Tuning a nanobody against a yeast TPR protein

The target is the TPR repeat-containing protein associated with Hsp90, from Saccharomyces cerevisiae. The site is a mostly helical surface with an adjoining loop, and the binder is a 122-residue nanobody. Every structure and binding outcome here is a computer prediction, not a measurement.

Target sequence: SQFEKQKEQGNSLFKQGLYREAVHCYDQLITAQPQNPVGYSNKAMALIKLGEYTQAIQMCQQGLRYTSTAEHVAIRSKLQYRLELAQGAVGSVQIPVVEVDELPEGYDRS

Starting nanobody: EVKLVESGGGLVQPGGSLRLSCAASGFAVSAYFMAWYRQTPGKQRDLVADISRGGTINYGDSVKGRFTISRDNTKNTVYLQMNSLKPEDTAVYYCTASDAPLFDLGDADTSWGQGTQVTVSS

In silico complex, binder last:
């Protein structure tokens, strides 16, 4: 089907590391079938690779709405896992361990 | 071999309570997405509750506030505490597990138990 062909095209781009291009393909899946969780799940996957965690969270939350029946257990698992990773990444701050010139005295991050 | 065995179903009056158990073998319940689904005759299996490997819990709208999912890693068992039971909760309840990798492009395997019957009737 056209849906399956576009999915496989997006997956091929994802495997090549062309994540922005994969997102465009997965957007077409969402447009074609807005209640199918596959497009949301795959787009979130590519957005995580791009470091666009806020958008990935939104896609996972939208996709989870369409996973209430048994045929979607595996994709629900993926959406929840991707959601948790993206939420954790938004809450993270990276501070260089070896340089503290820009930090107040007594400030400690481990 | 991955195996899931549900127990704890039975006949109960409206307003009553039951606790279902899903005993797992062949994997650690803490490493899998674990869920309860239920099926009435002629309908699909619908989500009741799930618990992610990270411990995040979700409920189906019709059971939220009445049902509680929990996980006991030492007994390798997932539970469903069902309170304030209604006739609409009558169904076969199934435990399921999925181990989908984060960047999986294919279909992950799912495992299902055989189910346990819950009947809510006066």
């Amino acid at each position: 089907s056209q849906f399956e062909k576009q999915k496989e095209q997006g997956n091929s781009l994802f495997k090549q590391g062309l994540y922005r291009e994969a997102v465009h393909c997965y957007d077409q899946l969402i447009t074609a079938q807005p209640q199918n969780p596959v497009g949301y799940s795959n787009k979130a996957m590519a957005l995580i690779k791009l470091g666009e965690y806020t958008q990935a969270i939104q896609m996972c939350q939208q996709g989870l709405r369409y996973t209430s029946t048994a045929e979607h257990v595996a994709i629900r698992s993926k959406l929840q896992y991707r959601l948790e990773l993206a939420q954790g990444a938004v809450g993270s701050v990276q501070i260089p361990v070896v340089e503290v010139d820009e930090l107040p005295e007594g400030y400690d991050r481990s | 071999e991955v195996k899931l065995v549900e127990s704890g179903g039975g006949l109960v009056q409206p307003g009553g309570s039951l606790r279902l158990s899903c005993a797992a073998s062949g994997f650690a319940v803490s490493a899998y997405f674990m869920a309860w689904y239920r099926q009435t005759p002629g309908k699909q299996r619908d989500l009741v509750a799930d618990i992610s490997r990270g411990g995040t819990i979700n409920y189906g709208d019709s059971v939220k506030g009445r049902f509680t999912i929990s996980r006991d890693n030492t007994k390798n068992t997932v539970y469903l505490q069902m309170n304030s039971l209604k006739p609409e909760d009558t169904a076969v309840y199934y435990c399921t597990a999925s181990d989908a990798p984060l960047f999986d492009l294919g279909d992950a395997d799912t495992s299902w138990g055989q189910g346990t019957q819950v009947t809510v009737s006066s």

Numbering runs sequentially along each chain, without an antibody scheme. The target's loop spans Thr67 to Glu71, and the helical surface includes Met45 and much of Val73 to Glu84. At the start, the nanobody's framework holds that loop, CDR1 and CDR2 meet target Arg76, Gln80 and Glu84, and CDR3 reaches across Lys78 and Arg82. Each mutant is built on, and compared with, the best design so far, called the reference.

1. Is S98V/A100L/D104G likely to reinforce the interaction? Yes, it is predicted to, and this mutant becomes the reference. In CDR3, Val98 rests against target Val73 and Ser77, which serine only grazed, while Leu100 covers target Ser77 as well as Lys78. Gly104 gives up aspartate's salt bridge to that lysine. Fuller nonpolar packing may outweigh the loss, though no single change can be credited.

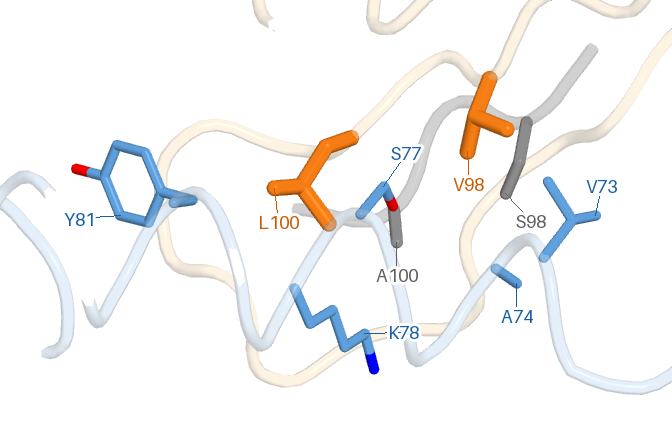
A100L and S98V beside target Val73, Ser77 and Lys78, with old side chains gray, new ones orange and target residues blue. Dashes in these pictures mark polar contacts in a single prediction; the text follows the consensus of the predictions, so the two can differ.

2. Can the L100F mutant out-bind the reference? No, the prediction is a tie, so leucine stays. The ring keeps this CDR3 position's contacts with target Ser77 and Lys78 and adds Tyr81, but binder Phe33 loses touch with target Gln80. Leucine may already supply enough bulk.

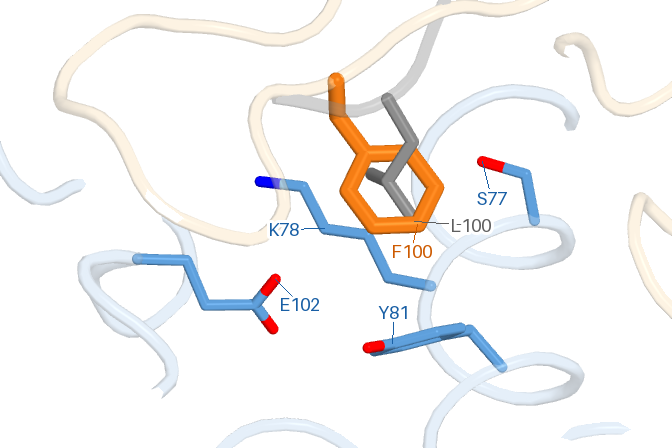
L100F beside target Ser77, Lys78 and Tyr81.

3. Is it true that F103H/G104Q/T110V would impair recognition of the target? No, predicted recognition holds steady, and the reference stands. CDR3 positions 103 and 104 only skim the target near Asp101, before and after. Val110 adds target Ala74 to threonine's contact with Val73, without evident benefit.

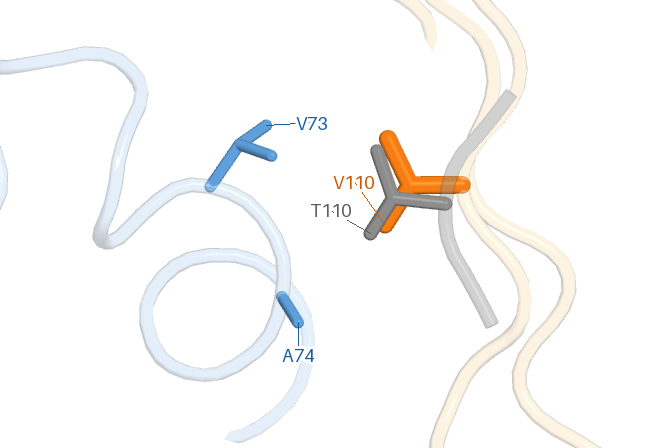
T110V beside target Val73 and Ala74.

4. Would the nanobody bind better or worse after Y32R? Better, by prediction, and the change is kept. Neither tyrosine nor arginine makes a lasting target contact from this CDR1 position. Binder Arg53 regains a contact with target Tyr81 that the first mutant lost, so the effect may be indirect, but the contacts don't settle it.

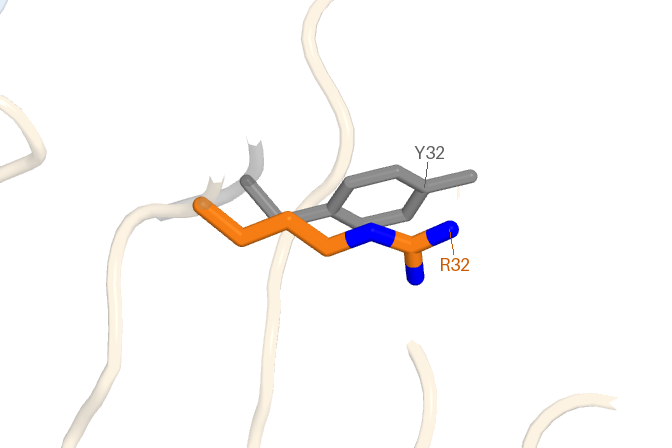
Y32R, with no target residue close enough to draw.

5. What is S30N/G54A/F103G likely to do to binding? Nothing much is expected, so these changes are dropped. Position 30 in CDR1 stays off the target, and position 54 in CDR2 still just brushes target Glu84. In CDR3, removing the Phe103 ring trades packing against target Val98 for a backbone hydrogen bond to target Tyr81, perhaps an even exchange.

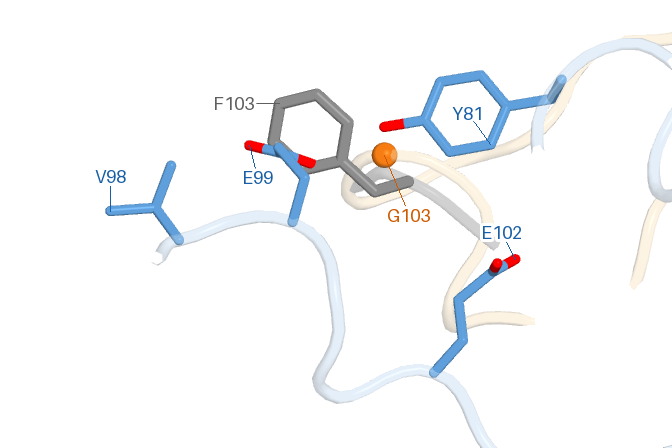
F103G beside target Tyr81, Val98 and Glu102.

6. Is G54A/D99A/D107T likely to strengthen the interaction? Yes, slightly, in the prediction, and this becomes the reference. Ala54 remains at the fringe of target Glu84, and CDR3 positions 99 and 107 have no stable target partner before or after. Binder Gly106 recovers a backbone hydrogen bond to target Lys78. Shedding two negative charges may help CDR3 settle, though the changes' effects can't be separated.

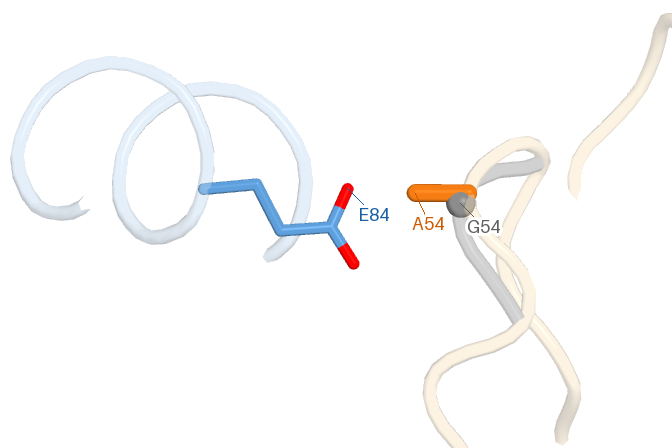
G54A beside target Glu84.

7. Can F33E/L100Q/G104Y out-bind the reference? No, its predicted binding falls far short, and it is discarded. In CDR1, Phe33 lies across target Arg76, Ser77 and Gln80, whereas glutamate loses Arg76 despite its complementary charge. In CDR3, Gln100 hydrogen-bonds to target Ser77 but leaves Lys78, and Tyr104 reaches target Phe14, Met45 and Lys49. Binder Asn58 also loses its hydrogen bond to target Gln80. Making two central hydrophobic residues polar plausibly costs more than the new contacts repay.

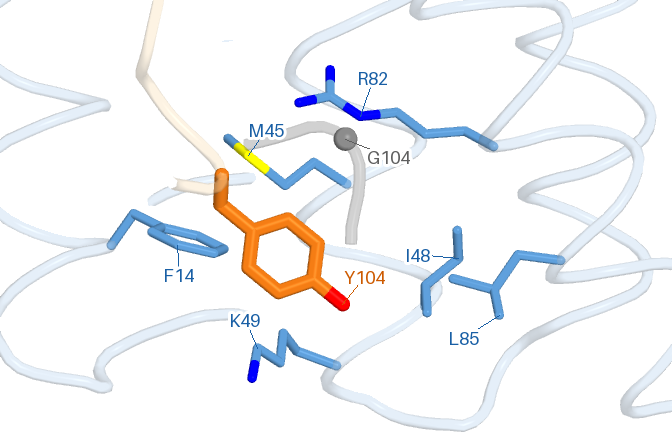
G104Y near target Phe14, Met45, Lys49 and Arg82, with the old binder overlaid on the new pose.

8. L102G would impair recognition: true or false? False, as modelled recognition is steady, and the reference is unchanged. Although Leu102 touches the target in the starting design, it has no firm contact in this reference, and neither does glycine. This CDR3 side chain seems dispensable here.

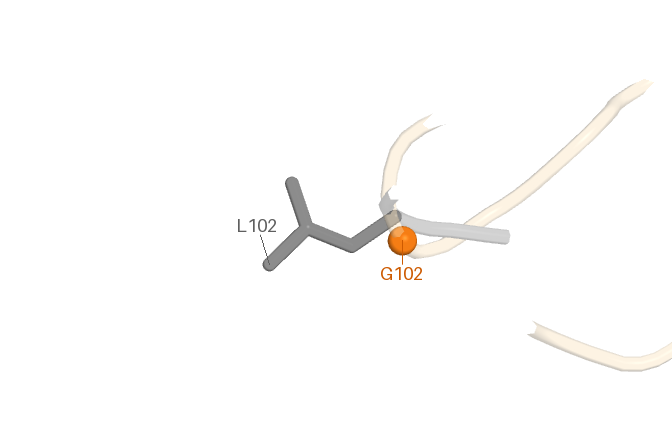
L102G, with no target residue near enough to show.

9. Would binding be better or worse after R53L? Neither, as it is expected to be similar, so arginine stays. This CDR2 position swaps its contact with target Tyr81 for one with the target's Val98, a reasonable partner for leucine. Binder Leu100 meanwhile slips off target Lys78 and Tyr81, so gains and losses may cancel.

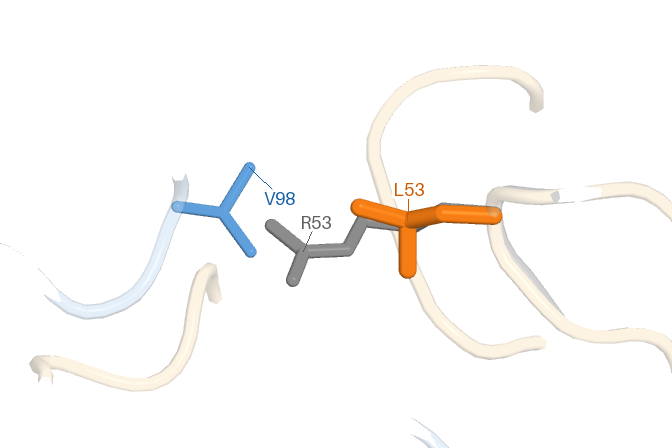
R53L beside target Val98, with the old binder overlaid on the new pose.

10. What is R53S/F103G/T107S likely to do to binding? Likely nothing, by prediction, and none of it is kept. Ser53 loses arginine's contact with target Tyr81, while Gly103 in CDR3 forms a backbone hydrogen bond to that tyrosine. Binder position 107 stays out of contact. None of the three original side chains appears essential.

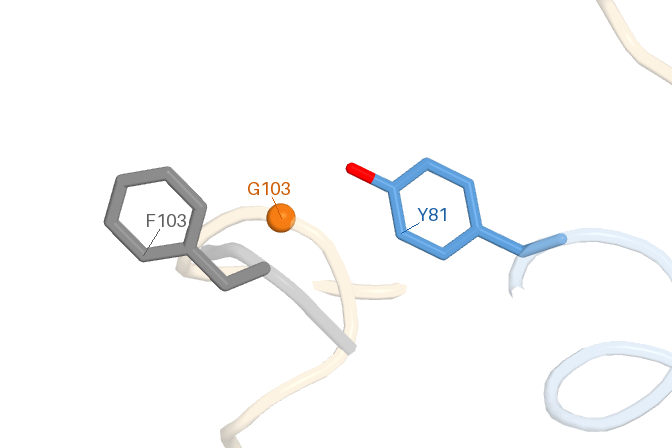
F103G beside target Tyr81.

11. Is R53S alone likely to reinforce the interaction? No, the computed interaction is about the same, and the reference holds. The short serine again makes no lasting target contact. Giving up the CDR2 contact with target Tyr81 therefore seems to cost little, even without binder Gly103 to compensate.

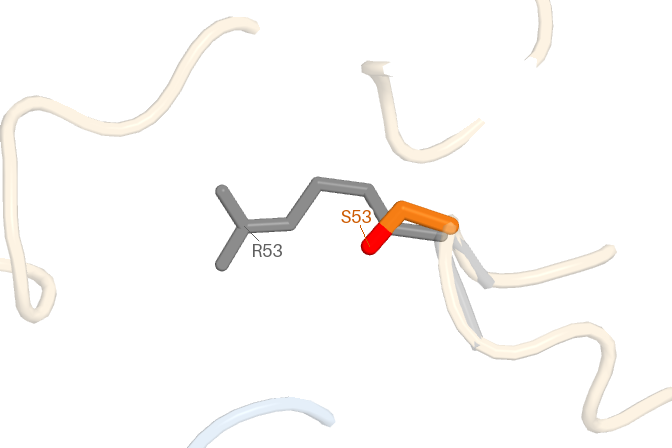
R53S, with the old binder overlaid on the new pose and no target residue close enough to draw.

12. Can S52Y/A54H/G104D bind more tightly than the reference? No, it is predicted to fall short and is set aside. In CDR2, Tyr52 replaces serine's hydrogen bond to target Glu84 with packing against Gln80, Tyr81 and Glu84. Binder His54 hydrogen-bonds to Glu84, and Asp104 in CDR3 forms a salt bridge with target Lys49. However, binder Thr56 and Asn58 lose their hydrogen bonds to target Glu84 and Gln80, suggesting that the added bulk disturbs a useful polar network.

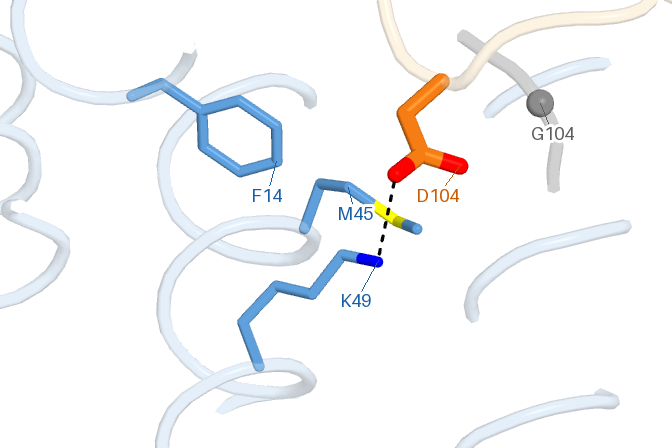
G104D beside target Phe14, Met45 and Lys49, with the old binder overlaid on the new pose.

13. Is it true that F33Q/A54W/L105Q would impair recognition? Yes, predicted recognition suffers, so the reference stays. Gln33 in CDR1 loses the ring's contact with target Arg76, and Gln105 in CDR3 abandons leucine's hydrophobic partner, target Met45. Trp54 in CDR2 spreads over target Tyr81, Glu84, Ile95 and Pro96 without rescuing the mutant. As in mutant 7, losing Phe33 is a suspect, though it is never changed alone.

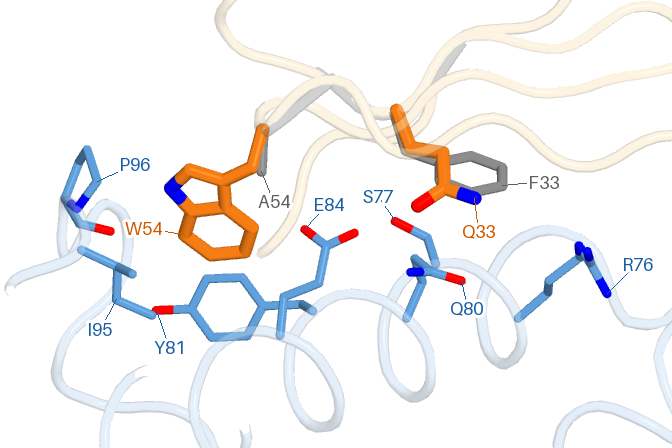
F33Q and A54W near target Arg76, Gln80, Glu84 and Pro96, with the old binder overlaid on the new pose.

14. Would the nanobody bind better or worse after D50E? Worse, according to the prediction, so aspartate remains. Both acids form a salt bridge from CDR2 to target Arg76, and the longer glutamate also presses against it. Binder Leu47 loses its contact with that arginine, and binder Gly106 its hydrogen bond to target Lys78. Other mutants tolerate each loss, so the extra methylene may simply make the charge pair fit less well.

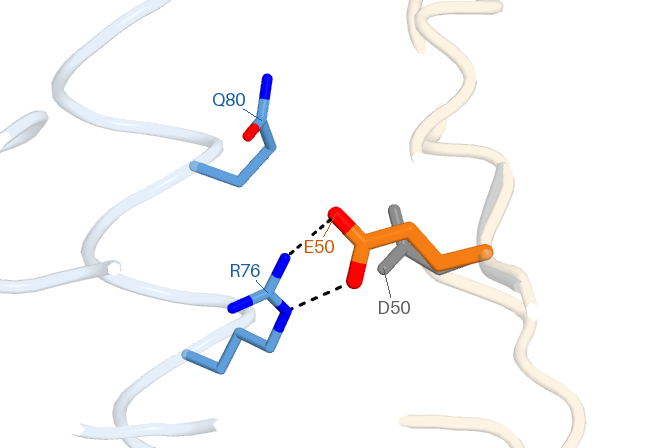
D50E beside target Arg76 and Gln80, with the old binder overlaid on the new pose.

15. What is A108E likely to do to binding? No real difference is predicted, and alanine stays. Glu108 in CDR3 keeps the contact with target Ala74 and adds a salt bridge to Lys78. Binder Leu100 and Gly106 both let go of that lysine, so the new pairing may merely replace existing contacts.

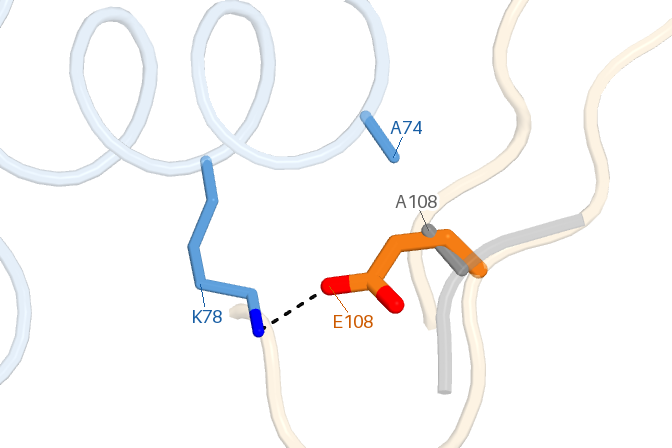
A108E beside target Ala74 and Lys78.

16. Is R53Y likely to reinforce the interaction? No, it is predicted to undermine it, and the change is dropped. From CDR2, tyrosine keeps arginine's contact with target Tyr81 and adds packing and hydrogen bonds with target Tyr107 and Arg109. Since leucine and serine are tolerated here, the rigid ring may be awkward to accommodate, but the contacts don't clearly explain the decline.

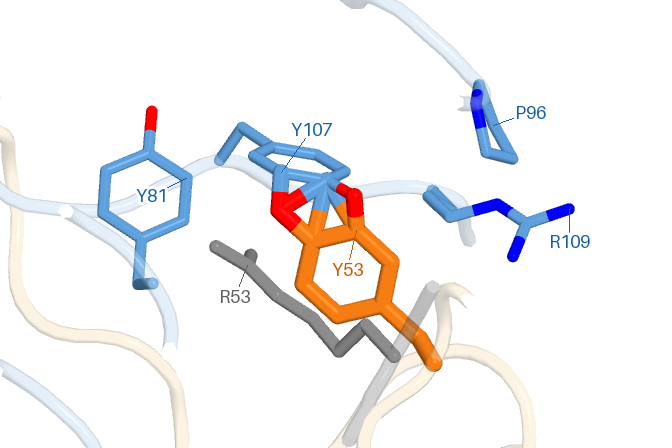
R53Y beside target Tyr81, Tyr107 and Arg109, with the old binder overlaid on the new pose.

The best design overall is mutant 6, which combines S98V/A100L/D104G, Y32R and G54A/D99A/D107T. It is predicted to bind far better than the start, and its interface is modelled with confidence.

Final nanobody: EVKLVESGGGLVQPGGSLRLSCAASGFAVSARFMAWYRQTPGKQRDLVADISRAGTINYGDSVKGRFTISRDNTKNTVYLQMNSLKPEDTAVYYCTAVALPLFGLGTADTSWGQGTQVTVSS

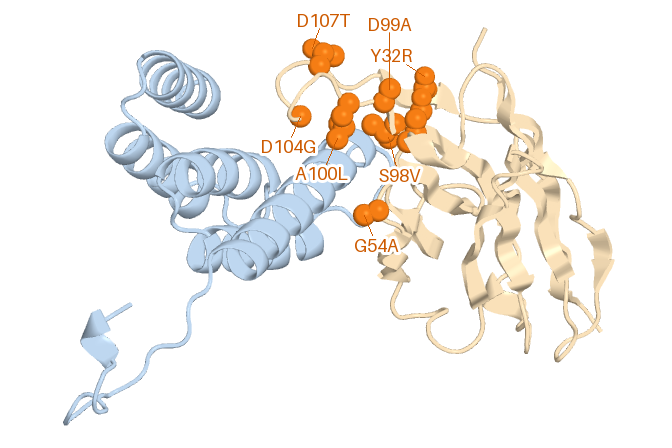
The final complex, with the target pale blue, the binder pale orange and side chains that differ from the start as orange spheres.

What does this target want from a binder? The predictions favor hydrophobic side chains along its helix: binder Phe33 over target Arg76, Ser77 and Gln80, binder Val98 against Val73 and Ser77, and leucine or phenylalanine at binder position 100 beside Lys78 and Tyr81. In CDR2 they favor short polar partners, with Asp50 for target Arg76, Ser52 and Thr56 for target Glu84, and Asn58 for target Gln80.

Around this core, the binder's Gly104 and Gly106 make backbone hydrogen bonds to target Arg82 and Lys78, and its Leu105 covers target Met45. Framework residues Tyr37, Arg45 and Leu47 hold the target's loop, although no mutant tests them. Binder Arg32 is favored despite having no steady contact.

The predictions argue against lengthening binder Asp50 or placing tyrosine at position 53. Less certainly, because the changes come in groups, they disfavor polar replacements for Phe33 and bulky rings at positions 52 and 54. Preserving the central packing and hydrogen bonds looks more valuable than adding contacts at the edges.